User: The target is a bacterial DUF2442 domain-containing protein.

Target sequence: MSTTADKVTKEKETVAVAVRAEGRTIIVELYDGRTVSFPADRYKILHKAKDHELKAVTLRAGGTALRWENLDEDLTVEGIVAGRFQL

Starting binder: NQFGSPDYIYIGRVFKENFSEEERKGLIENEKLRSTVRKELLDIFKDDPELKDKALMFFLEVRAMLN

Here is the predicted structure of the unmutated complex.
Amino acid sequence: MSTTADKVTKEKETVAVAVRAEGRTIIVELYDGRTVSFPADRYKILHKAKDHELKAVTLRAGGTALRWENLDEDLTVEGIVAGRFQL
Amino acid sequence: NQFGSPDYIYIGRVFKENFSEEERKGLIENEKLRSTVRKELLDIFKDDPELKDKALMFFLEVRAMLN
Repeated sequence: MSTTADKVTKEKETVAVAVRAEGRTIIVELYDGRTVSFPADRYKILHKAKDHELKAVTLRAGGTALRWENLDEDLTVEGIVAGRFQL
Repeated sequence: NQFGSPDYIYIGRVFKENFSEEERKGLIENEKLRSTVRKELLDIFKDDPELKDKALMFFLEVRAMLN
């Protein structure tokens, strides 16, 4: 259980606790219990990626960003949840 | 968006001091420049992981605002 308002006051900012790729779908599990997914092909850089490169996604900045190191691409979790796609 | 905190103000100053206006504005169109600026900005803060994370978020916000 979250220990303090401090974790809640990471400000209702959307924070991921896990990320993975299932095929070409990126799946993000959020701290608040929601799961959000999006097709990688909606993003120009991710569209060009091989499946194994998509699977290498990691969390950054305490779960506020996703990173694909081999693609040199970051997405913010807040943007993903808001539906702001970067084509 | 709360880039008004002291850490973000400092990071913004460092960003302006270390990258030309042309570099800062070219981040959308120039993938190689974007990669270089990201790396160099984060390297400035390599010894302070918390500031480095904030610098990443600052960079991603600047990138988004240029769209």

Reply: All structures and binding outcomes here are predictions, with no measurements behind them.

User: What does the first trial, R38K/L41F/L56I, do to the binder?

Reply: It is predicted to weaken binding, so the starting design remains the reference, the best so far. There, binder Arg38 forms a salt bridge with target Asp74 and lies against the like-charged Arg67. Binder Leu56 only grazes the target, and Leu41 makes no lasting contact. The variant cannot be placed reliably, leaving the cause unclear.

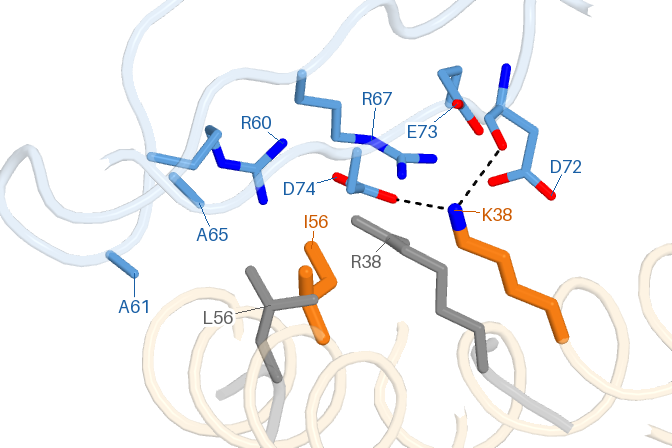
R38K and L56I, with old side chains in gray, new ones in orange, and target residues including Arg60, Arg67 and Asp74 in blue. Here and below, any dashes link polar atoms that lie close in one sampled model; the text counts only contacts that most of the models share.

User: And R38K alone?

Reply: This is a poorer predicted binder, and the reference stays. Lys38 bridges to target Asp72 and Asp74 and hydrogen-bonds to the Asp72 backbone, while remaining near Arg67. Binder Leu56 and Arg63 gain contacts too, so the contacts do not explain the decline.

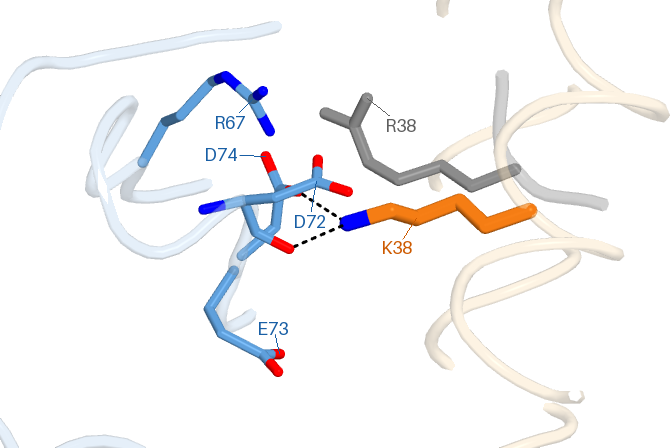
R38K beside target Arg67, Asp72, Glu73 and Asp74.

User: How does E31F/R38Y/L60N fare?

Reply: It is predicted to impair binding greatly and is set aside. In the reference, binder Glu31 skims target Ile45, and binder Leu60 rests on target Asp74 and Thr76. No dependable arrangement emerges for the variant. Losing the charge at position 38 or the nonpolar side chain at 60 could each contribute.

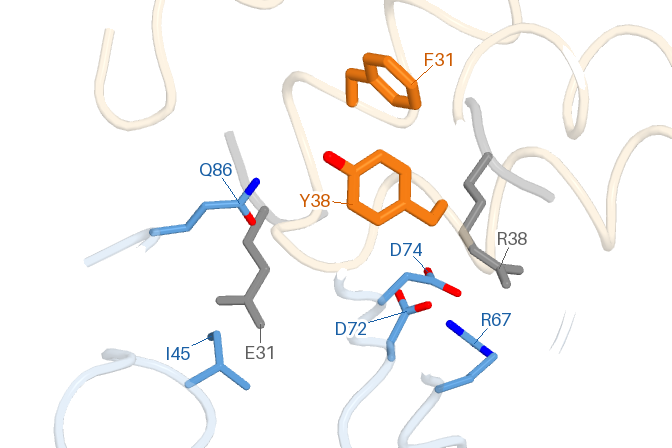
R38Y and E31F, overlaid on the reference pose, with target Ile45, Arg67 and Asp74.

User: What about R38K/M57D/R63I?

Reply: Predicted binding is much weaker, so the reference holds. Binder Met57 normally lies across target Thr64 and Thr76, while binder Arg63 pairs with target Glu73. Both positions change chemical character, but the variant's placement is uncertain and the loss cannot be assigned to one replacement.

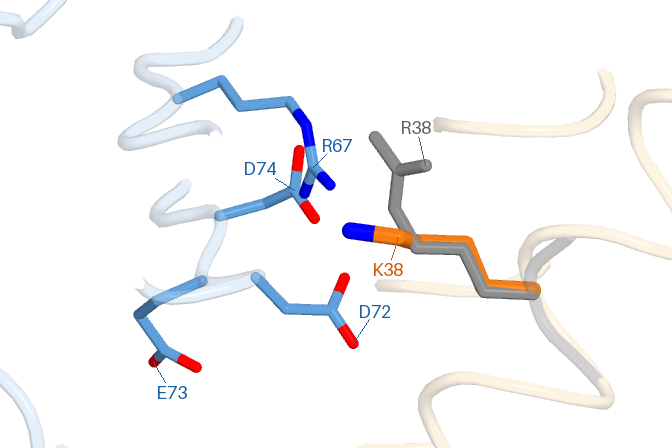
R38K, superimposed on the reference pose, near target Arg67, Asp72 and Asp74.

User: What happens with S35D/L56V?

Reply: The pair gives a far poorer predicted binder and is dropped. Binder Ser35 hydrogen-bonds to target Asp72, so an aspartate there might be repelled. Valine also shortens binder residue 56, which only just reaches the target. Without a reliable model of the complex, either explanation is tentative.

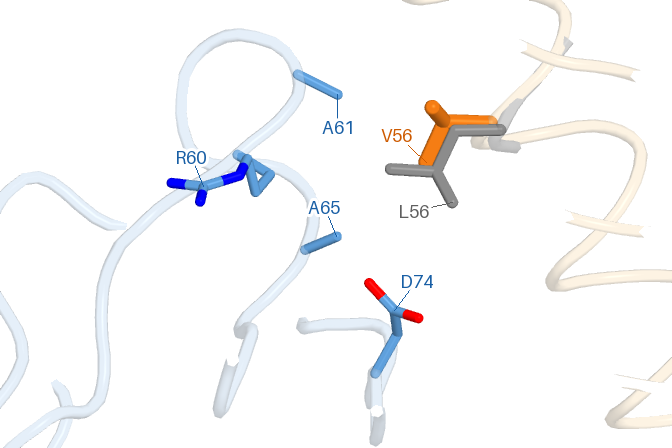
L56V, laid onto the reference pose, with target Arg60, Ala61, Ala65 and Asp74.

User: And S35K/T36R/R38K?

Reply: This is predicted to improve binding and becomes the reference. The binder shifts, and its Lys35 lies against target Asp72 and Glu73, forming a salt bridge with Glu73 and a hydrogen bond to the Leu71 backbone. Binder Lys38 pairs with target Asp72 and Asp74, while binder Arg36 finds no steady partner. Binder Leu56 and Arg63 gain contacts with target Asp74, though binder Glu31 approaches the like-charged Glu73.

Extra positive charge plausibly suits this acidic target strand. Since R38K alone is unfavorable, the gain seems to need one or both accompanying replacements.

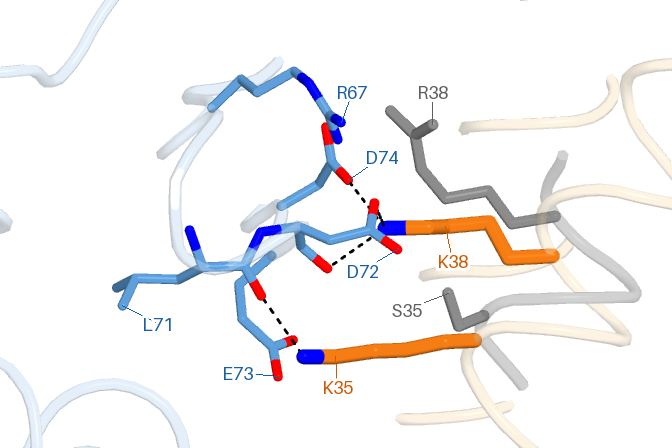
R38K and S35K with target Arg67, Leu71, Asp72, Glu73 and Asp74.

User: What does D53A do on that background?

Reply: It is predicted to weaken binding sharply and is not kept. Alanine sits against target Ala61 just as binder Asp53 does, and binder Glu61 gains a salt bridge with target Arg84. These contacts leave so large a loss unexplained.

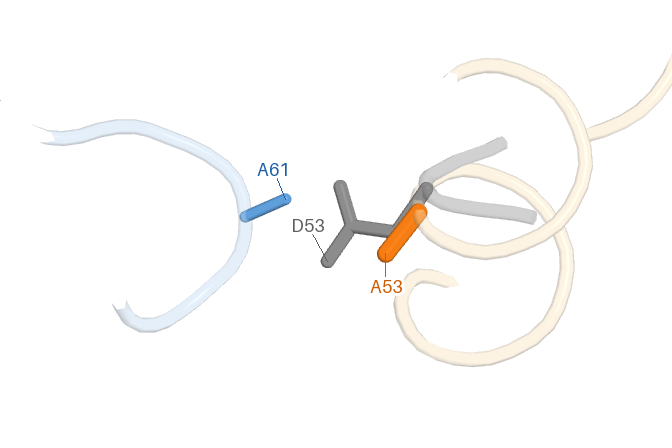
D53A next to target Ala61.

User: How about N1A/R34M?

Reply: The variant is a poorer predicted binder, leaving the reference in place. Binder position 1 has no stable contact either way. Position 34 trades a glancing touch on target Ile45 for one on Glu73, and binder Glu31 gains a salt bridge with target Lys48. Removing a positive charge near the acidic strand may hurt, although the trial does not isolate that.

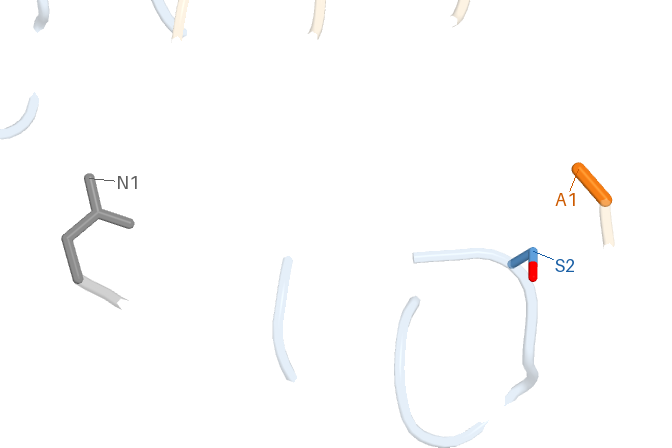
N1A and target Ser2, with the old binder laid onto the new pose.

User: What comes of K38R/D53F/M57G?

Reply: It is predicted to impair binding severely and is discarded. The replacements alter binder Lys38, which pairs with target Asp72 and Asp74, and the binder residues covering target Ala61, Thor64 and Thr76. No convincing bound arrangement remains. Glycine removes a packing side chain and can destabilize a helix, but it is only one possible cause.

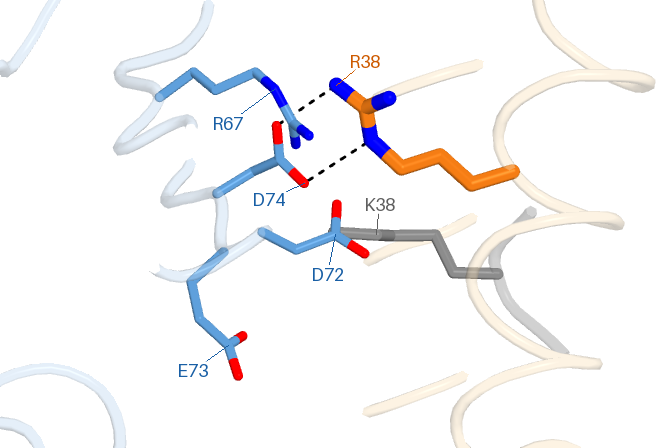
K38R near target Arg67, Asp72, Glu73 and Asp74.

User: And L60I?

Reply: That makes a much poorer predicted binder, so Leu60 stays. The leucine fits against target Asp74 and Thr76, whereas the isoleucine variant has no well-defined placement. Both residues are hydrophobic and equal in size, but isoleucine branches closer to the backbone, suggesting that shape matters at this helical position.

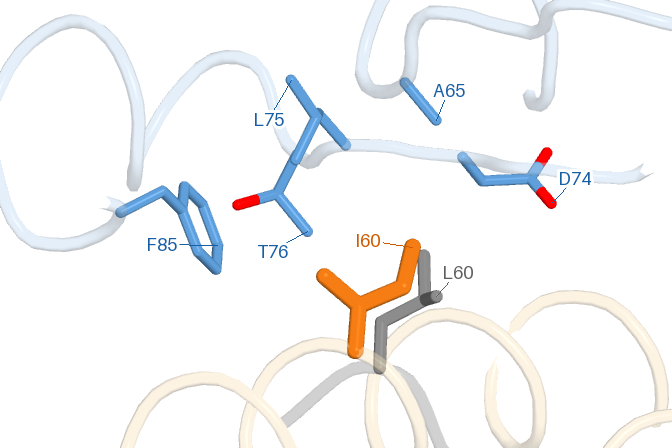
L60I among target Ala65, Asp74, Leu75, Thr76 and Phe85.

User: What is the outcome of D53Y?

Reply: Binding is predicted to weaken greatly, and the reference is unchanged. Binder Asp53 rests on target Ala61, and the tyrosine variant cannot be positioned with confidence. Bulk alone is an incomplete explanation, because the small alanine also fares badly. Something particular to aspartate may matter.

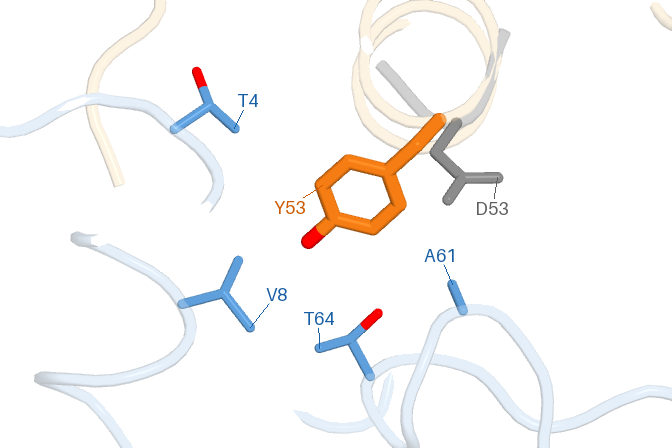
D53Y with target Thr4, Val8, Ala61 and Thr64.

User: How does L60Q/R63Y compare?

Reply: It is a far poorer predicted binder and is not carried forward. In the reference, binder Arg63 pairs with target Glu73 and hydrogen-bonds to the Asp74 backbone. Tyrosine removes that charge, while glutamine makes binder position 60 polar. The new contacts are uncertain. The result fits a preference for Leu60 without separating the two effects.

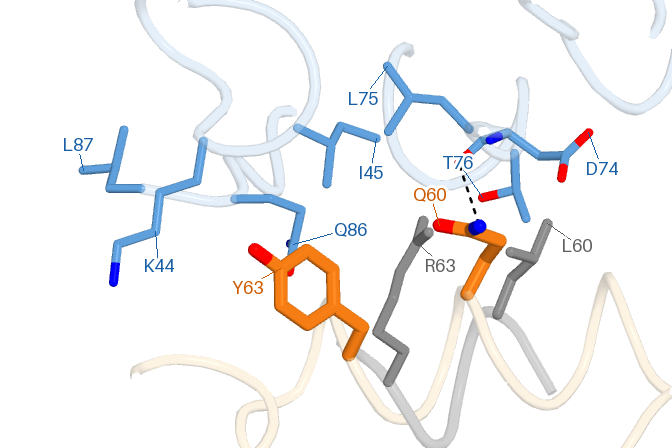
L60Q and R63Y near target Ile45, Asp74, Thr76 and Leu87.

User: What about E61Y/N67Q?

Reply: The pair is predicted to strengthen binding and enters the reference. At the binder's end, Asn67 merely brushes target Leu87, whereas Gln67 settles against both Gln86 and Leu87. Binder Glu61 has a faint contact with target Arg84, and Tyr61 has no persistent one. Glutamine's longer reach is a plausible reason for the gain, but the tyrosine could also contribute.

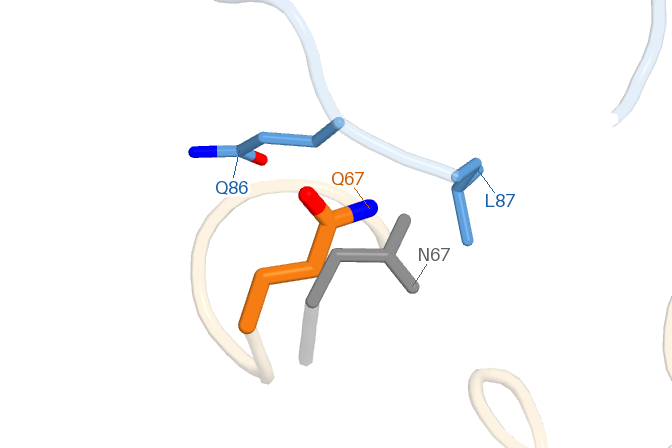
N67Q beside target Gln86 and Leu87.

User: What does M57W do?

Reply: It is predicted to impair binding heavily, so binder Met57 is retained. The flexible methionine lies over target Thr64 and Thr76, and no trustworthy complex emerges with tryptophan. A large, rigid ring may fit this surface poorly despite being hydrophobic.

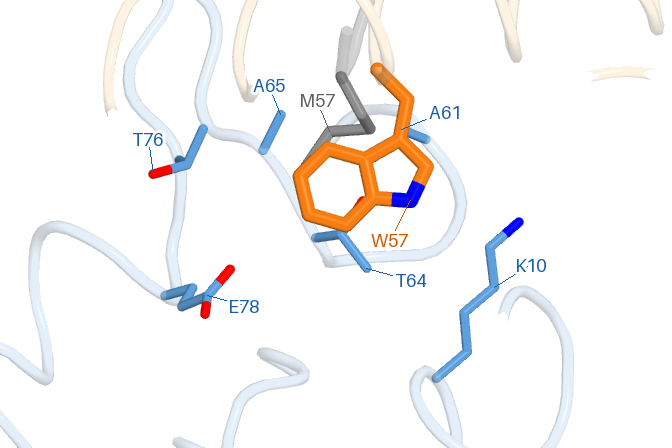
M57W with target Ala61, Thr64, Ala65 and Thr76.

User: And D53E/Q67D?

Reply: Predicted binding is far weaker, and neither replacement is kept. Glutamate preserves the charge of binder residue 53 but lengthens it beside target Ala61. Aspartate shortens binder residue 67 and adds charge beside target Gln86 and Leu87. Either could disturb the fit, and the variant's position is too uncertain to say which.

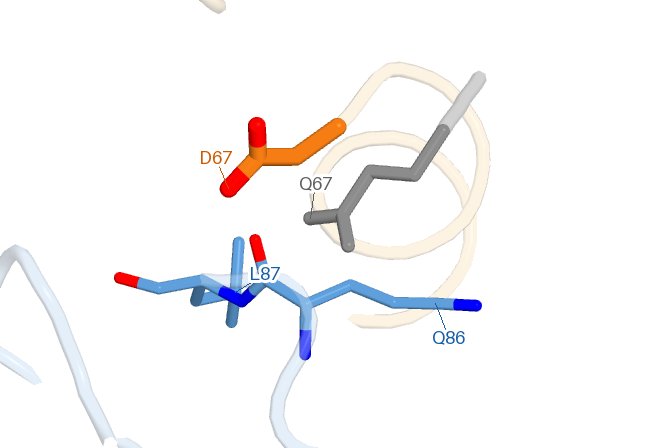
Q67D next to target Gln86 and Leu87.

User: How does F3V/A64R/Q67V turn out?

Reply: It is a much poorer predicted binder, so the reference stands. Unlike alanine, binder Arg64 engages the target, hydrogen-bonding to Thr76 and bridging to Glu78, but it also presses against the positive Arg84. Binder Val67 scarcely reaches target Gln86 and Leu87, and binder position 3 loses a light touch on target Lys7. Repulsion and lost packing may outweigh the new bonds.

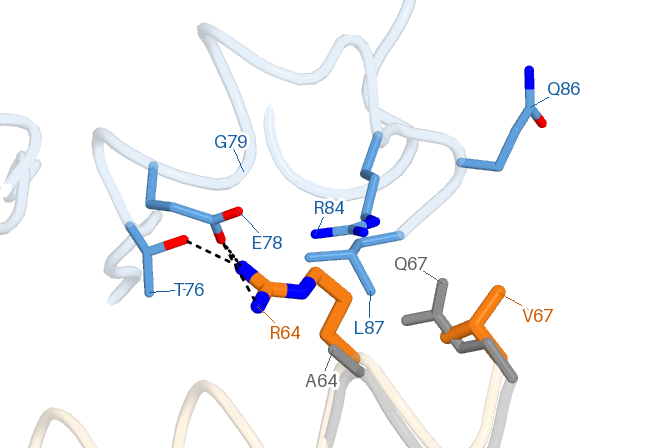
A64R and Q67V with target Thr76, Glu78, Arg84, Gln86 and Leu87.

User: What happens with R63I alone?

Reply: It is predicted to improve binding and is adopted into the reference. Before the replacement, binder Arg63 hydrogen-bonds to the backbone of target Asp74 and leans on Leu87. Ile63 only grazes Leu87, so the contacts do not account for the gain. The same replacement appears in the unfavorable R38K/M57D/R63I trial, showing that a combined result need not apply to each member.

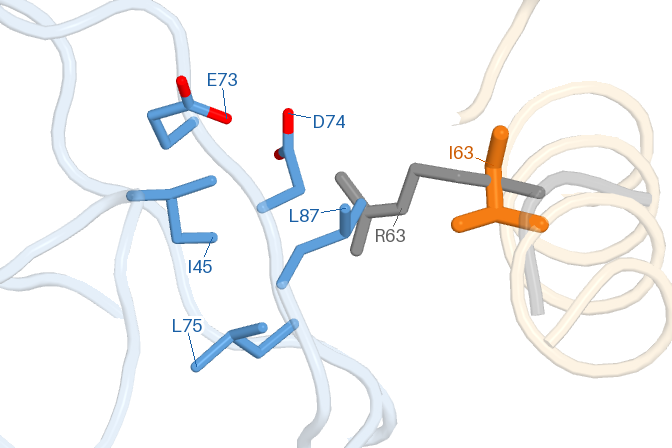
R63I near target Ile45, Glu73, Asp74, Leu75 and Leu87.

User: And I28L/M57D?

Reply: This is predicted to weaken binding and is left out. Binder residue 28 loses most of its contact with target Leu87. Binder residue 57 leaves target Thr64 and Thr76 for a salt bridge with Arg60, plus packing and a backbone hydrogen bond at Ala61.

The binder shifts, bringing its Asp53 to target Arg60 and its Phe3 to target Ala61. Meanwhile, its Glu31 parts from target Lys48, and its Lys35 loses the hydrogen bond to target Leu71. The new contacts apparently fail to make up for the old.

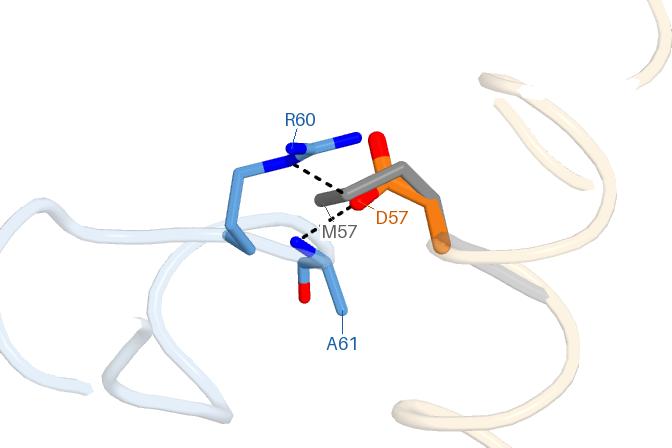
M57D with target Arg60 and Ala61, the old binder overlaid on the new pose.

User: Which design ranks best overall?

Reply: The one carrying S35K/T36R/R38K/E61Y/R63I/N67Q. It is a far better predicted binder than the start, with a confidently modelled interface.

Its sequence: NQFGSPDYIYIGRVFKENFSEEERKGLIENEKLRKRVKKELLDIFKDDPELKDKALMFFLYVIAMLQ

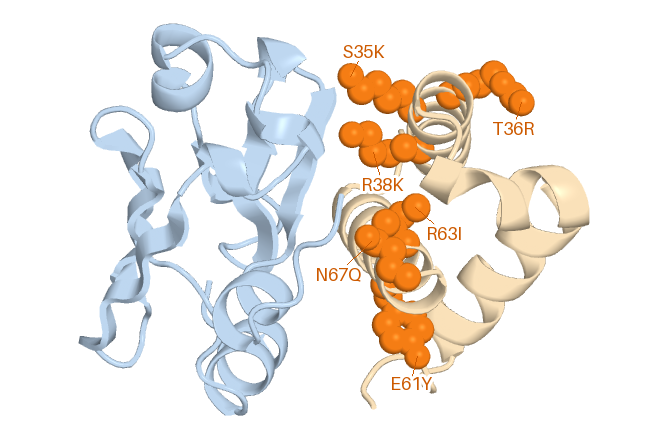
The whole final complex, with the target in pale blue, the binder in pale orange, and side chains that differ from the start as orange spheres.

User: What does this target want from a binder?

Reply: The predictions favor positive side chains facing the target's acidic strand, with binder Lys35 at target Glu73 and binder Lys38 at target Asp72 and Asp74. That support comes as a set with binder Arg36, since Lys38 alone is unfavorable.

On the binder's next helix, they favor Asp53 against target Ala61, a flexible, nonpolar Met57 over target Thr64 and Thr76, and the particular shape of Leu60 against target Asp74 and Thr76. Binder Leu56 adds packing on target Arg60 and Asp74. Isoleucine is preferred to arginine at binder position 63, for unclear reasons. Binder Gln67, favored together with Tyr61, joins Ile28 and Arg34 around target Leu87.

The models argue against alanine or tyrosine at binder position 53, tryptophan at 57 and isoleucine at 60. Combined trials also cast doubt on aspartate at 35, 57 or 67, polar residues at 60 and arginine at 64. An added salt bridge does not by itself mean stronger predicted binding.